# Mutants of a minibinder against riboflavin synthase

The target was riboflavin synthase from the Bacteroidota/Chlorobiota group.

Target sequence: MFTGIVEEIGRIARVDELDGGRRVRVECSFSDALRVDESVAVDGACLTVVVQDASGFEAVAVEETLRKTTLGDRASGDGVNLERALVLGSRLDGHLVQGHVDARGEIAEIVTLADSHEVVVRYPGAFAPYLIPKGSVTVDGISLTVAALDEPAGTFRLAIIPHTWEKTTAGRWRVGQAVNLEFDLVGKYVVRGQGHSAISAPI

Starting binder: SDARRRALLAIEEQAQRNIDQVHEILAGEPRIAELFEKKLREYLEQARDIVENGIPDWEEYLQRVMDWLAALVALAEKEAQ

Folding the sequences together gives this model.
């Protein structure tokens, strides 16, 4: 479980092809504090730490994760948003984020204003029921507010404040770039149907 | 209008009941209960914005908020297990 508050931009140091997946090495400042089997959200995709040392950690992305997320597009030198999983006594800021990417979206427009950035994101139209005006959506692991929603166009708009623009990969987005989308946890639960108990359904 | 105002009052009452339920369900995990309460209050703020601004399809979006409020209590029950 995560909050969608990015801790830092890590760097992909190495990508190794595997039979049925990829092994990625990520450099970051907190890798010494990680433990094997701990979860880290990488651009909003929850990955399990298999190796760590003072400069970084390594995780394996299976083929399905590579298809569903932008991790299949990552190369050495790329920046990625990092967030460690919640632990007992963690901060109560942010949102409830699973680290389970639901879909890939696309940056459709970026408008730079004097003190802010408006970003339009295109999402697969089947996910329209997961959005509400002023609701939350997670983009590349960044929990953000839907400033405007255009369901006929299949887009939502974000107003990115300078702090988020500077401290996350949002400041590196380009028009046409794919991004990872995770919709509101409760909205996902509702759309799957709540009448049959969520006890057996993964959330 | 009166219809929107009535719908908002119903959501506000339901949200308060759901907040009380979440704290009862998660009494052994008060920090987690606070996170659920925060989410319930966010949905309430979204409902207020929908009503006050009178956006197109406001009835559909308010019903979506109502459904999500109810589901959040069910998720709290799952967390308590």
């Amino acid at each position: 479980m995560f909050t969608g508050i990015v801790e830092e931009i890590g760097r992909i140091a190495r990508v190794d092809e595997l039979d049925g997946g990829r092994r990625v090495r990520v450099e970051c400042s907190f890798s010494d504090a990680l433990r094997v089997d701990e979860s880290v959200a990488v651009d909003g995709a929850c990955l399990t730490v298999v190796v760590q040392d003072a400069s970084g950690f390594e995780a394996v992305a299976v083929e399905e994760t590579l298809r569903k997320t932008t991790l299949g597009d990552r190369a050495s030198g790329d920046g990625v948003n990092l967030e460690r999983a919640l632990v007992l006594g963690s901060r109560l800021d942010g949102h409830l984020v699973q680290g389970h990417v639901d879909a890939r979206g696309e940056i459709a427009e970026i408008v730079t204003l004097a003190d802010s950035h408006e970003v339009v994101v295109r999402y697969p139209g089947a996910f329209a029921p997961y959005l509400i005006p002023k609701g939350s959506v997670t983009v590349d692991g960044i929990s953000l507010t839907v400033a405007a929603l255009d369901e006929p166009a299949g887009t939502f708009r974000l107003a990115i404040i300078p702090h988020t623009w500077e401290k996350t990969t949002a400041g590196r987005w380009r028009v046409g770039q794919a991004v990872n989308l995770e919709f509101d946890l409760v909205g996902k639960y509702v759309v799957r149907g709540q009448g049959h108990s969520a006890i057996s359904a993964p959330i | 209008s009166d219809a929107r105002r009535r719908a908002l009052l119903a959501i506000e009452e339901q949200a308060q009941r759901n907040i009380d339920q979440v704290h009862e369900i998660l009494a052994g995990e008060p920090r987690i209960a606070e996170l659920f309460e925060k989410k319930l209050r966010e949905y309430l703020e979204q409902a207020r914005d929908i009503v006050e601004n009178g956006i197109p399809d406001w009835e559909e979006y308010l019903q979506r908020v109502m459904d999500w409020l109810a589901a959040l209590v069910a998720l709290a029950e799952k967390e308590a297990q």

Every structure and outcome described here was predicted by computation rather than measured.

1. The first mutant carried R64E. Binder R64, on helix 3, had formed a salt bridge with target E151, hydrogen-bonded to the backbone of A128 and L131, and rested against P129 and I132. The mutation was predicted to be strongly deleterious, leaving the start as the running best. The binder could no longer be placed reliably, probably because glutamate cannot donate those hydrogen bonds and would repel E151.

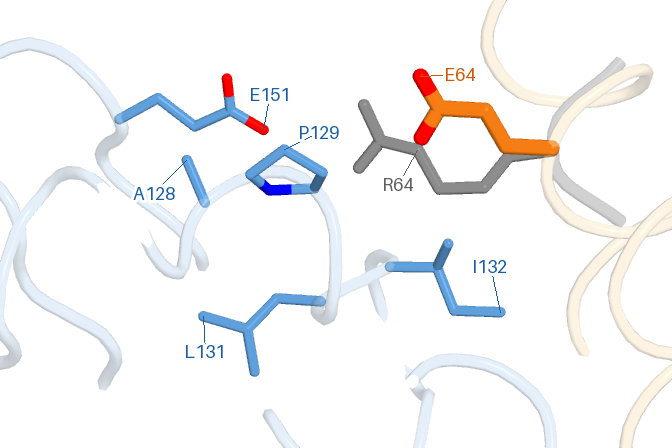
R64E is overlaid on the earlier pose, with the old side chain gray, the new one orange, and target A128, P129, L131, I132 and E151 blue. In every panel, a dashed line is a polar contact in that particular model; a bond that most other predictions lack is treated as absent in the text.

2. L35W+Y43F altered helix 2, where binder L35 touched target L96, and binder Y43 met target V186 and hydrogen-bonded to D184. The pair was predicted to be neutral and was not kept. The tryptophan also reached target L92, while the phenylalanine kept only V186, and binder K38 lost its backbone bond to target G94. Added packing may have offset the lost hydrogen bonds.

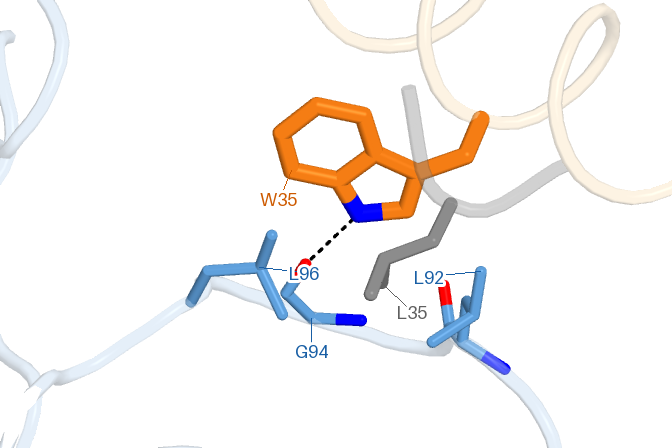
L35W is shown with target L92, G94 and L96.

3. I55M+A71H changed a binder loop residue lying against target P133 and a helix 3 alanine against target Y189. This mutant came out far behind in the prediction. No dependable binding arrangement emerged. Histidine may have been too bulky for the alanine's place, though either mutation could have been responsible.

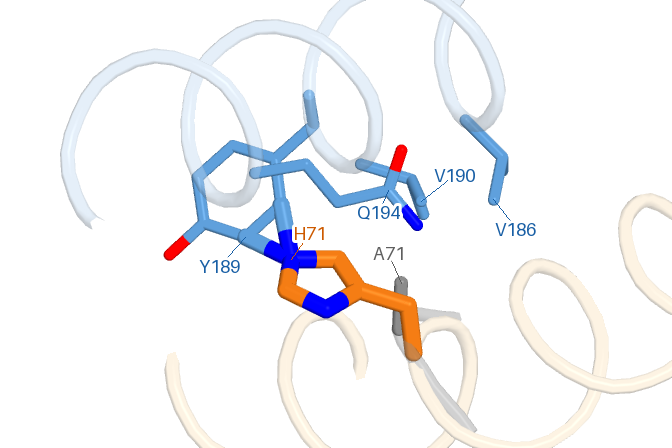
A71H appears with target V186, Y189, V190 and Q194.

4. V65I+L75M lay on helix 3, where binder V65 grazed target I132 and binder L75 contacted target V186 and Y189. The pair was predicted to be strongly beneficial and became the running best. The isoleucine now packed against I132, and the methionine added target L185. Fuller hydrophobic packing, from either or both, seemed to outweigh binder Q46 losing its contact with I132 and its backbone bond to target K134.

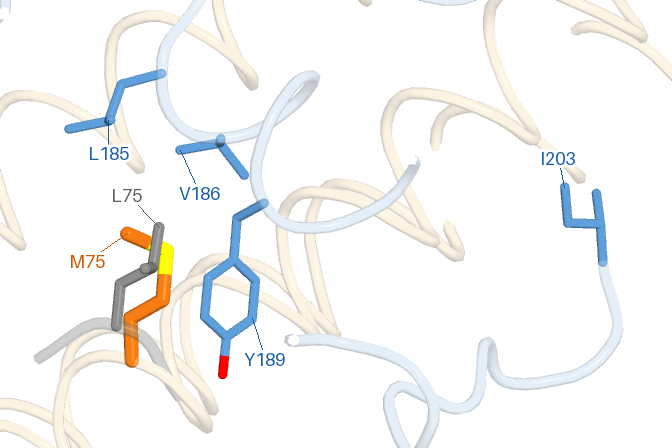
L75M is shown with target L185, V186 and Y189.

5. In I50V+A71F, the binder's helix 2 isoleucine had touched target P133, and its alanine target Y189. The prediction put this mutant far behind the running best. Its position on the target was uncertain. A ring at binder position 71 again suggested crowding, although shortening the isoleucine might also have cost packing.

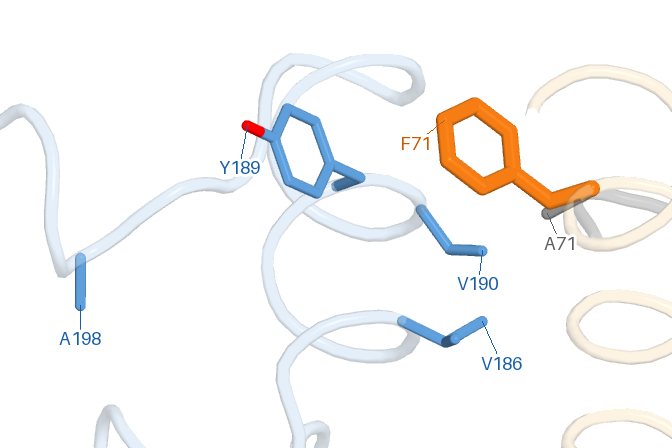
A71F appears with target V186, Y189 and V190.

6. W68V+L72Y replaced binder W68, which spread from helix 3 across target Y130, I132, D184, V186, G187 and V190, and binder L72, which also met V186. The combination was predicted to be strongly deleterious. No trustworthy complex was obtained. Valine probably could not cover the tryptophan's broad, largely nonpolar patch, but the tyrosine's effect was not separated.

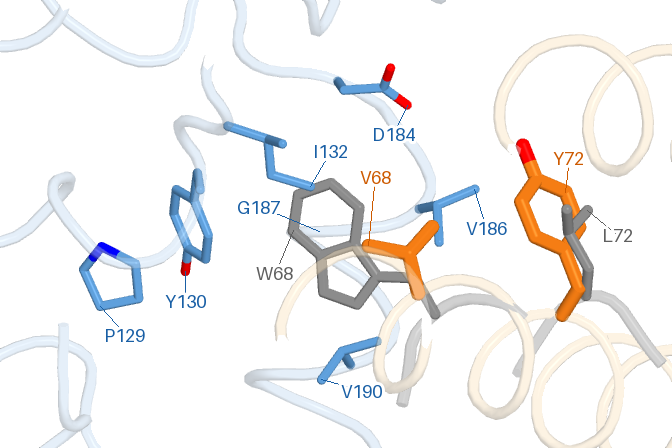
W68V+L72Y is shown with target Y130, I132, D184, V186 and V190.

7. Q46R+A70S changed a helix 2 glutamine beside target K134 and G135, and a helix 3 alanine that brushed target I199. The mutant came out behind in the prediction. Arginine kept those neighbours and added target I132, while serine had no lasting contact. A positive charge near K134 may have cost more than the extra packing gave.

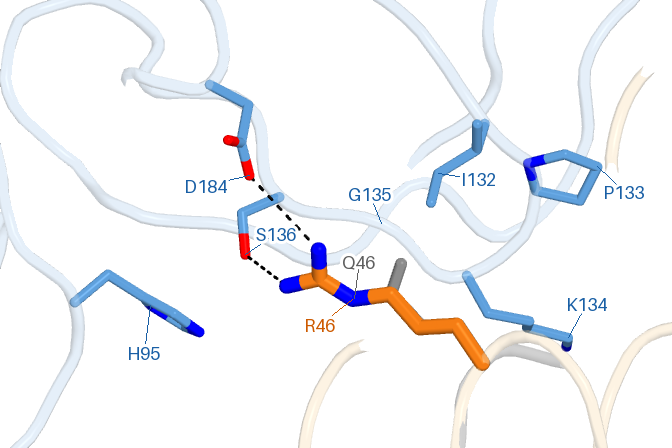
Q46R appears with target I132, K134 and G135.

8. E60K reversed a charge on binder helix 3, where the glutamate had sat close to the similarly negative target E151. It was predicted to be beneficial and joined the running best. The lysine formed a salt bridge with E151. As the sole mutation it earned the credit, most likely for turning repulsion into attraction.

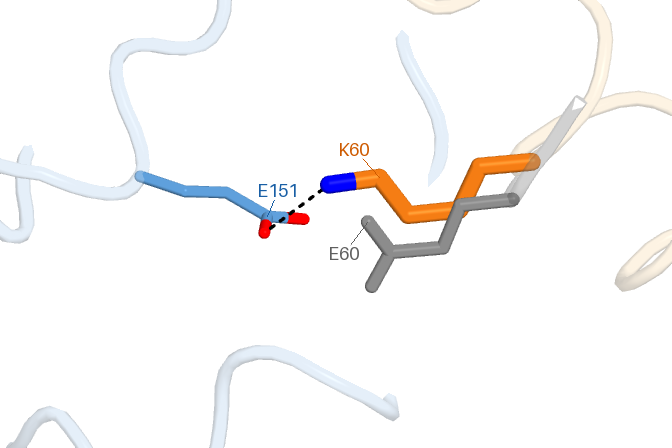
E60K is shown with target E151.

9. N53D+A71I replaced a helix 2 asparagine touching target K134 and the binder alanine facing target Y189. This pair fell far behind in the prediction. Aspartate gained a salt bridge to K134, but isoleucine met target V186 instead of Y189. The larger residue may have unsettled helix 3 more than a salt bridge could repay.

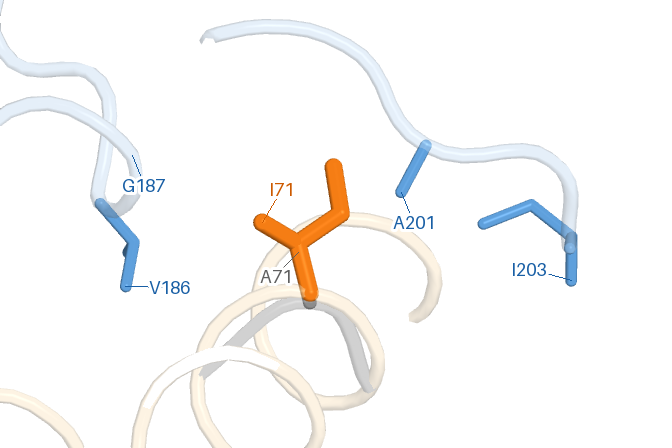
A71I appears with target V186 and G187, with the old binder overlaid on the new pose.

10. Q63R+A71V altered that same alanine by target Y189, along with binder Q63 on helix 3, which touched target I203 and bonded to its backbone. The result was predicted to be strongly deleterious. Arginine found no stable partner, while valine contacted target V186, Y189 and V190. Those added contacts may have reflected crowding, though losing I203 could also have mattered.

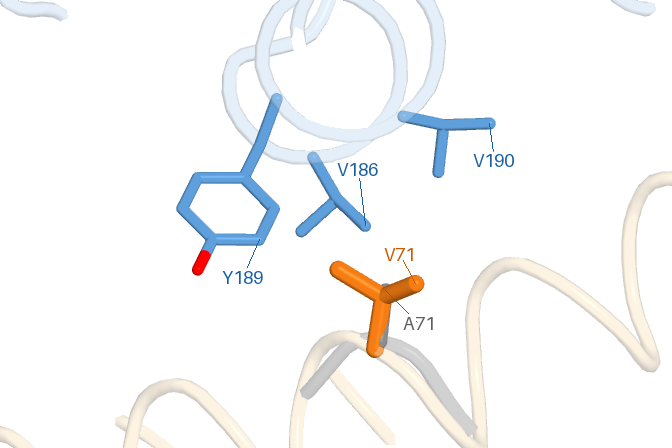
A71V is shown with target V186, Y189 and V190.

11. I55E+L62Y changed the binder's loop contact with target P133 and a helix 3 leucine that skimmed target I203. It came out behind in the prediction. Neither new residue engaged the target consistently, and several helix 2 contacts rearranged. A charged glutamate was plausibly a poor substitute beside the nonpolar proline ring.

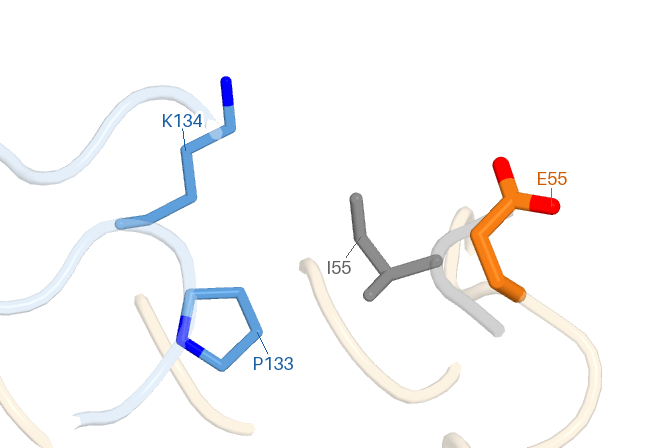
I55E appears with target P133 and K134.

12. W68T+M75R replaced the binder tryptophan covering the patch around target I132 and V186, and the methionine against target V186 and Y189. The mutations were predicted to be strongly deleterious. The binder shifted, leaving threonine against target L185 and arginine just reaching target Q98. Polar side chains apparently held this hydrophobic surface poorly.

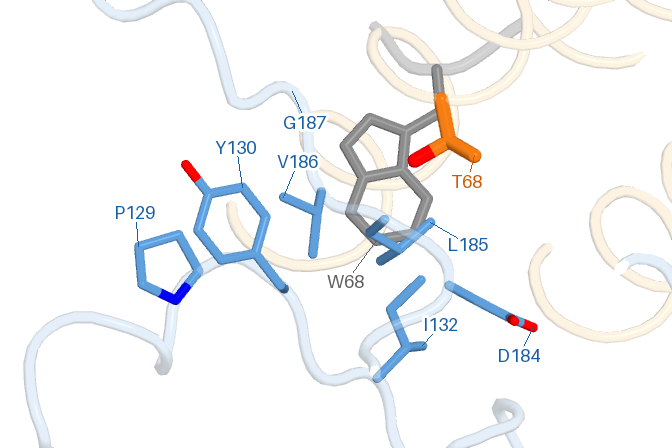
W68T is shown with target Y130, I132, L185 and V186.

13. K38E+R64S replaced binder K38 on helix 2, which touched target L92 and bonded to the G94 backbone, and the arginine that tied target A128, L131 and E151 together. The mutant finished far behind in the prediction. Glutamate only grazed L92, and serine retained just target I132. Serine was probably too short for the arginine's polar network, consistent with R64E.

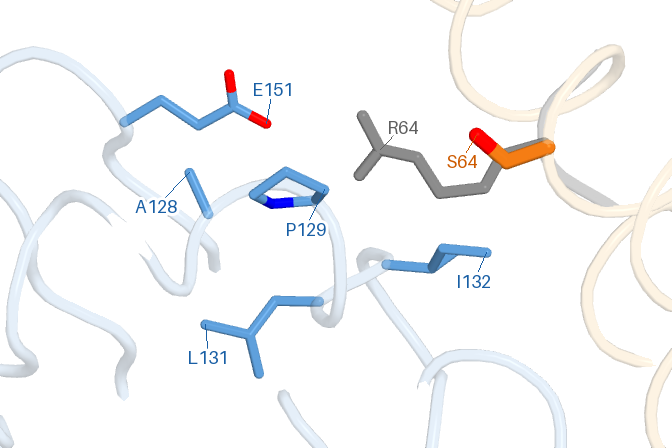
R64S appears with target A128, L131, I132 and E151.

14. In Q46A+D67Q, binder Q46 had lain against target K134 and G135, and binder D67, on helix 3, had hydrogen-bonded to target S200. The mutant came out ahead in the prediction and became the running best. Alanine kept K134, and the new glutamine lightly touched target V190 and Q194. Binder Y43 gained target I132, and binder E42 bonded to target S136 while nearing the negative D184. A smaller residue 46 may have let helix 2 settle closer, but neither mutation was tested alone.

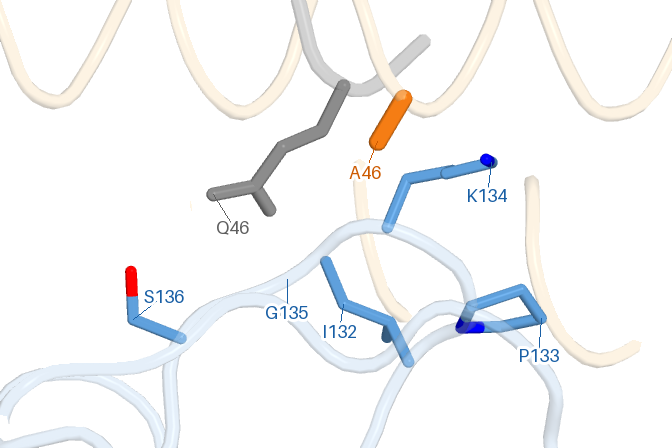
Q46A is shown with target I132, K134, G135 and S136.

15. K39A+K60N replaced binder lysines on helices 2 and 3 that formed salt bridges with target D184 and E151, respectively. It was predicted to be deleterious. Neither replacement maintained a contact, and binder E42 lost its bond to target S136. Losing the charge pairing was the likely cause.

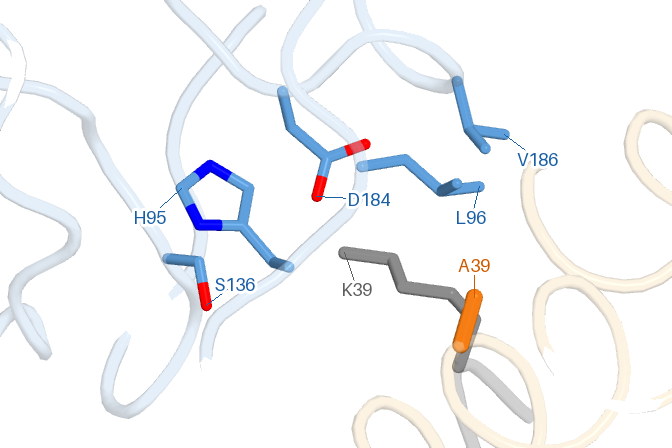
K39A appears with target S136, D184 and V186.

16. K38N+Y61K changed the binder lysine bonded to target G94 and a helix 3 tyrosine that lay against target P133 and L149 and hydrogen-bonded to E151. The prediction placed it far behind. Asparagine made no persistent contact, the new lysine kept only P133, and binder K60 lost its salt bridge. The tyrosine may have both supplied packing and organised the contacts around E151.

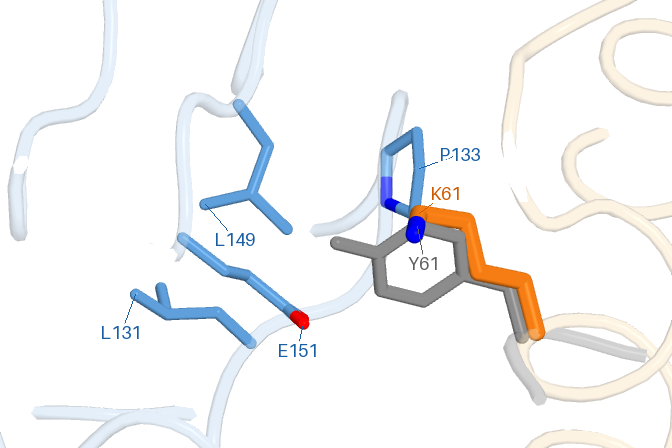
Y61K is shown with target P133, L149 and E151.

17. W68A+A74Y altered the binder tryptophan bridging the target's Y130–I132 and D184–V190 stretches, and a helix 3 alanine against target Y189. The pair was predicted to be strongly deleterious. The new alanine scarcely reached target V186 and V190, while the tyrosine simply kept Y189. Bulk farther along the helix seemingly could not replace the missing ring.

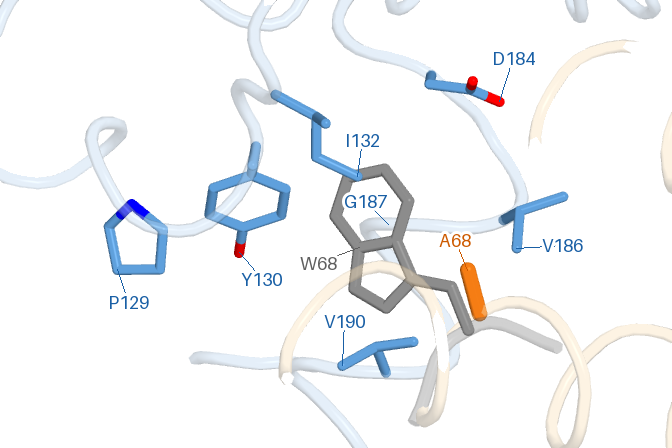
W68A appears with target Y130, I132, V186 and V190.

The best design overall was mutant 14, which carried Q46A+E60K+V65I+D67Q+L75M and came out far ahead of the start in the prediction, with a confidently modelled interface.

Final binder: SDARRRALLAIEEQAQRNIDQVHEILAGEPRIAELFEKKLREYLEAARDIVENGIPDWEKYLQRIMQWLAALVAMAEKEAQ

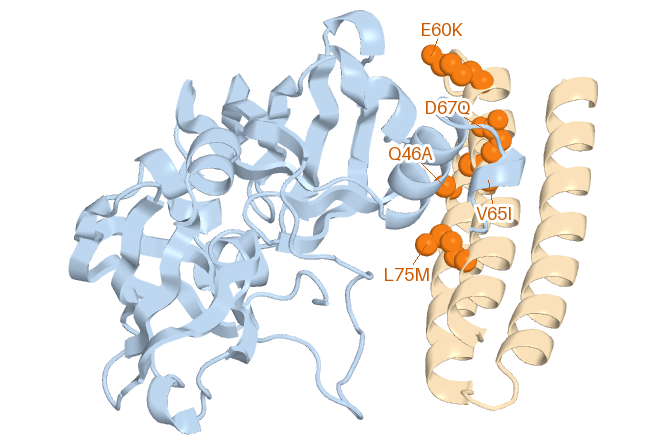
The final complex is shown with the target pale blue, the binder pale orange, and side chains that differ from the start as orange spheres.

The predictions favored a binder whose helix 3 covered the hydrophobic surface of target I132, L185, V186 and Y189, with a large aromatic at binder position 68 and nonpolar support from I65, L72 and M75. Around target E151 they favored binder K60 for charge, Y61 for packing and hydrogen bonding, and R64 for both a salt bridge and backbone bonds. On helix 2, the preferred design offered K38 to the backbone of target G94, K39 and Y43 to target D184, and a small residue at position 46.

They disfavored acidic residues near target E151, every mutant that shrank binder W68, and every mutant that enlarged binder A71, even to valine. Only positions 60 and 64 were tested singly, so the other preferences remained inferences from paired mutations and modelled contacts.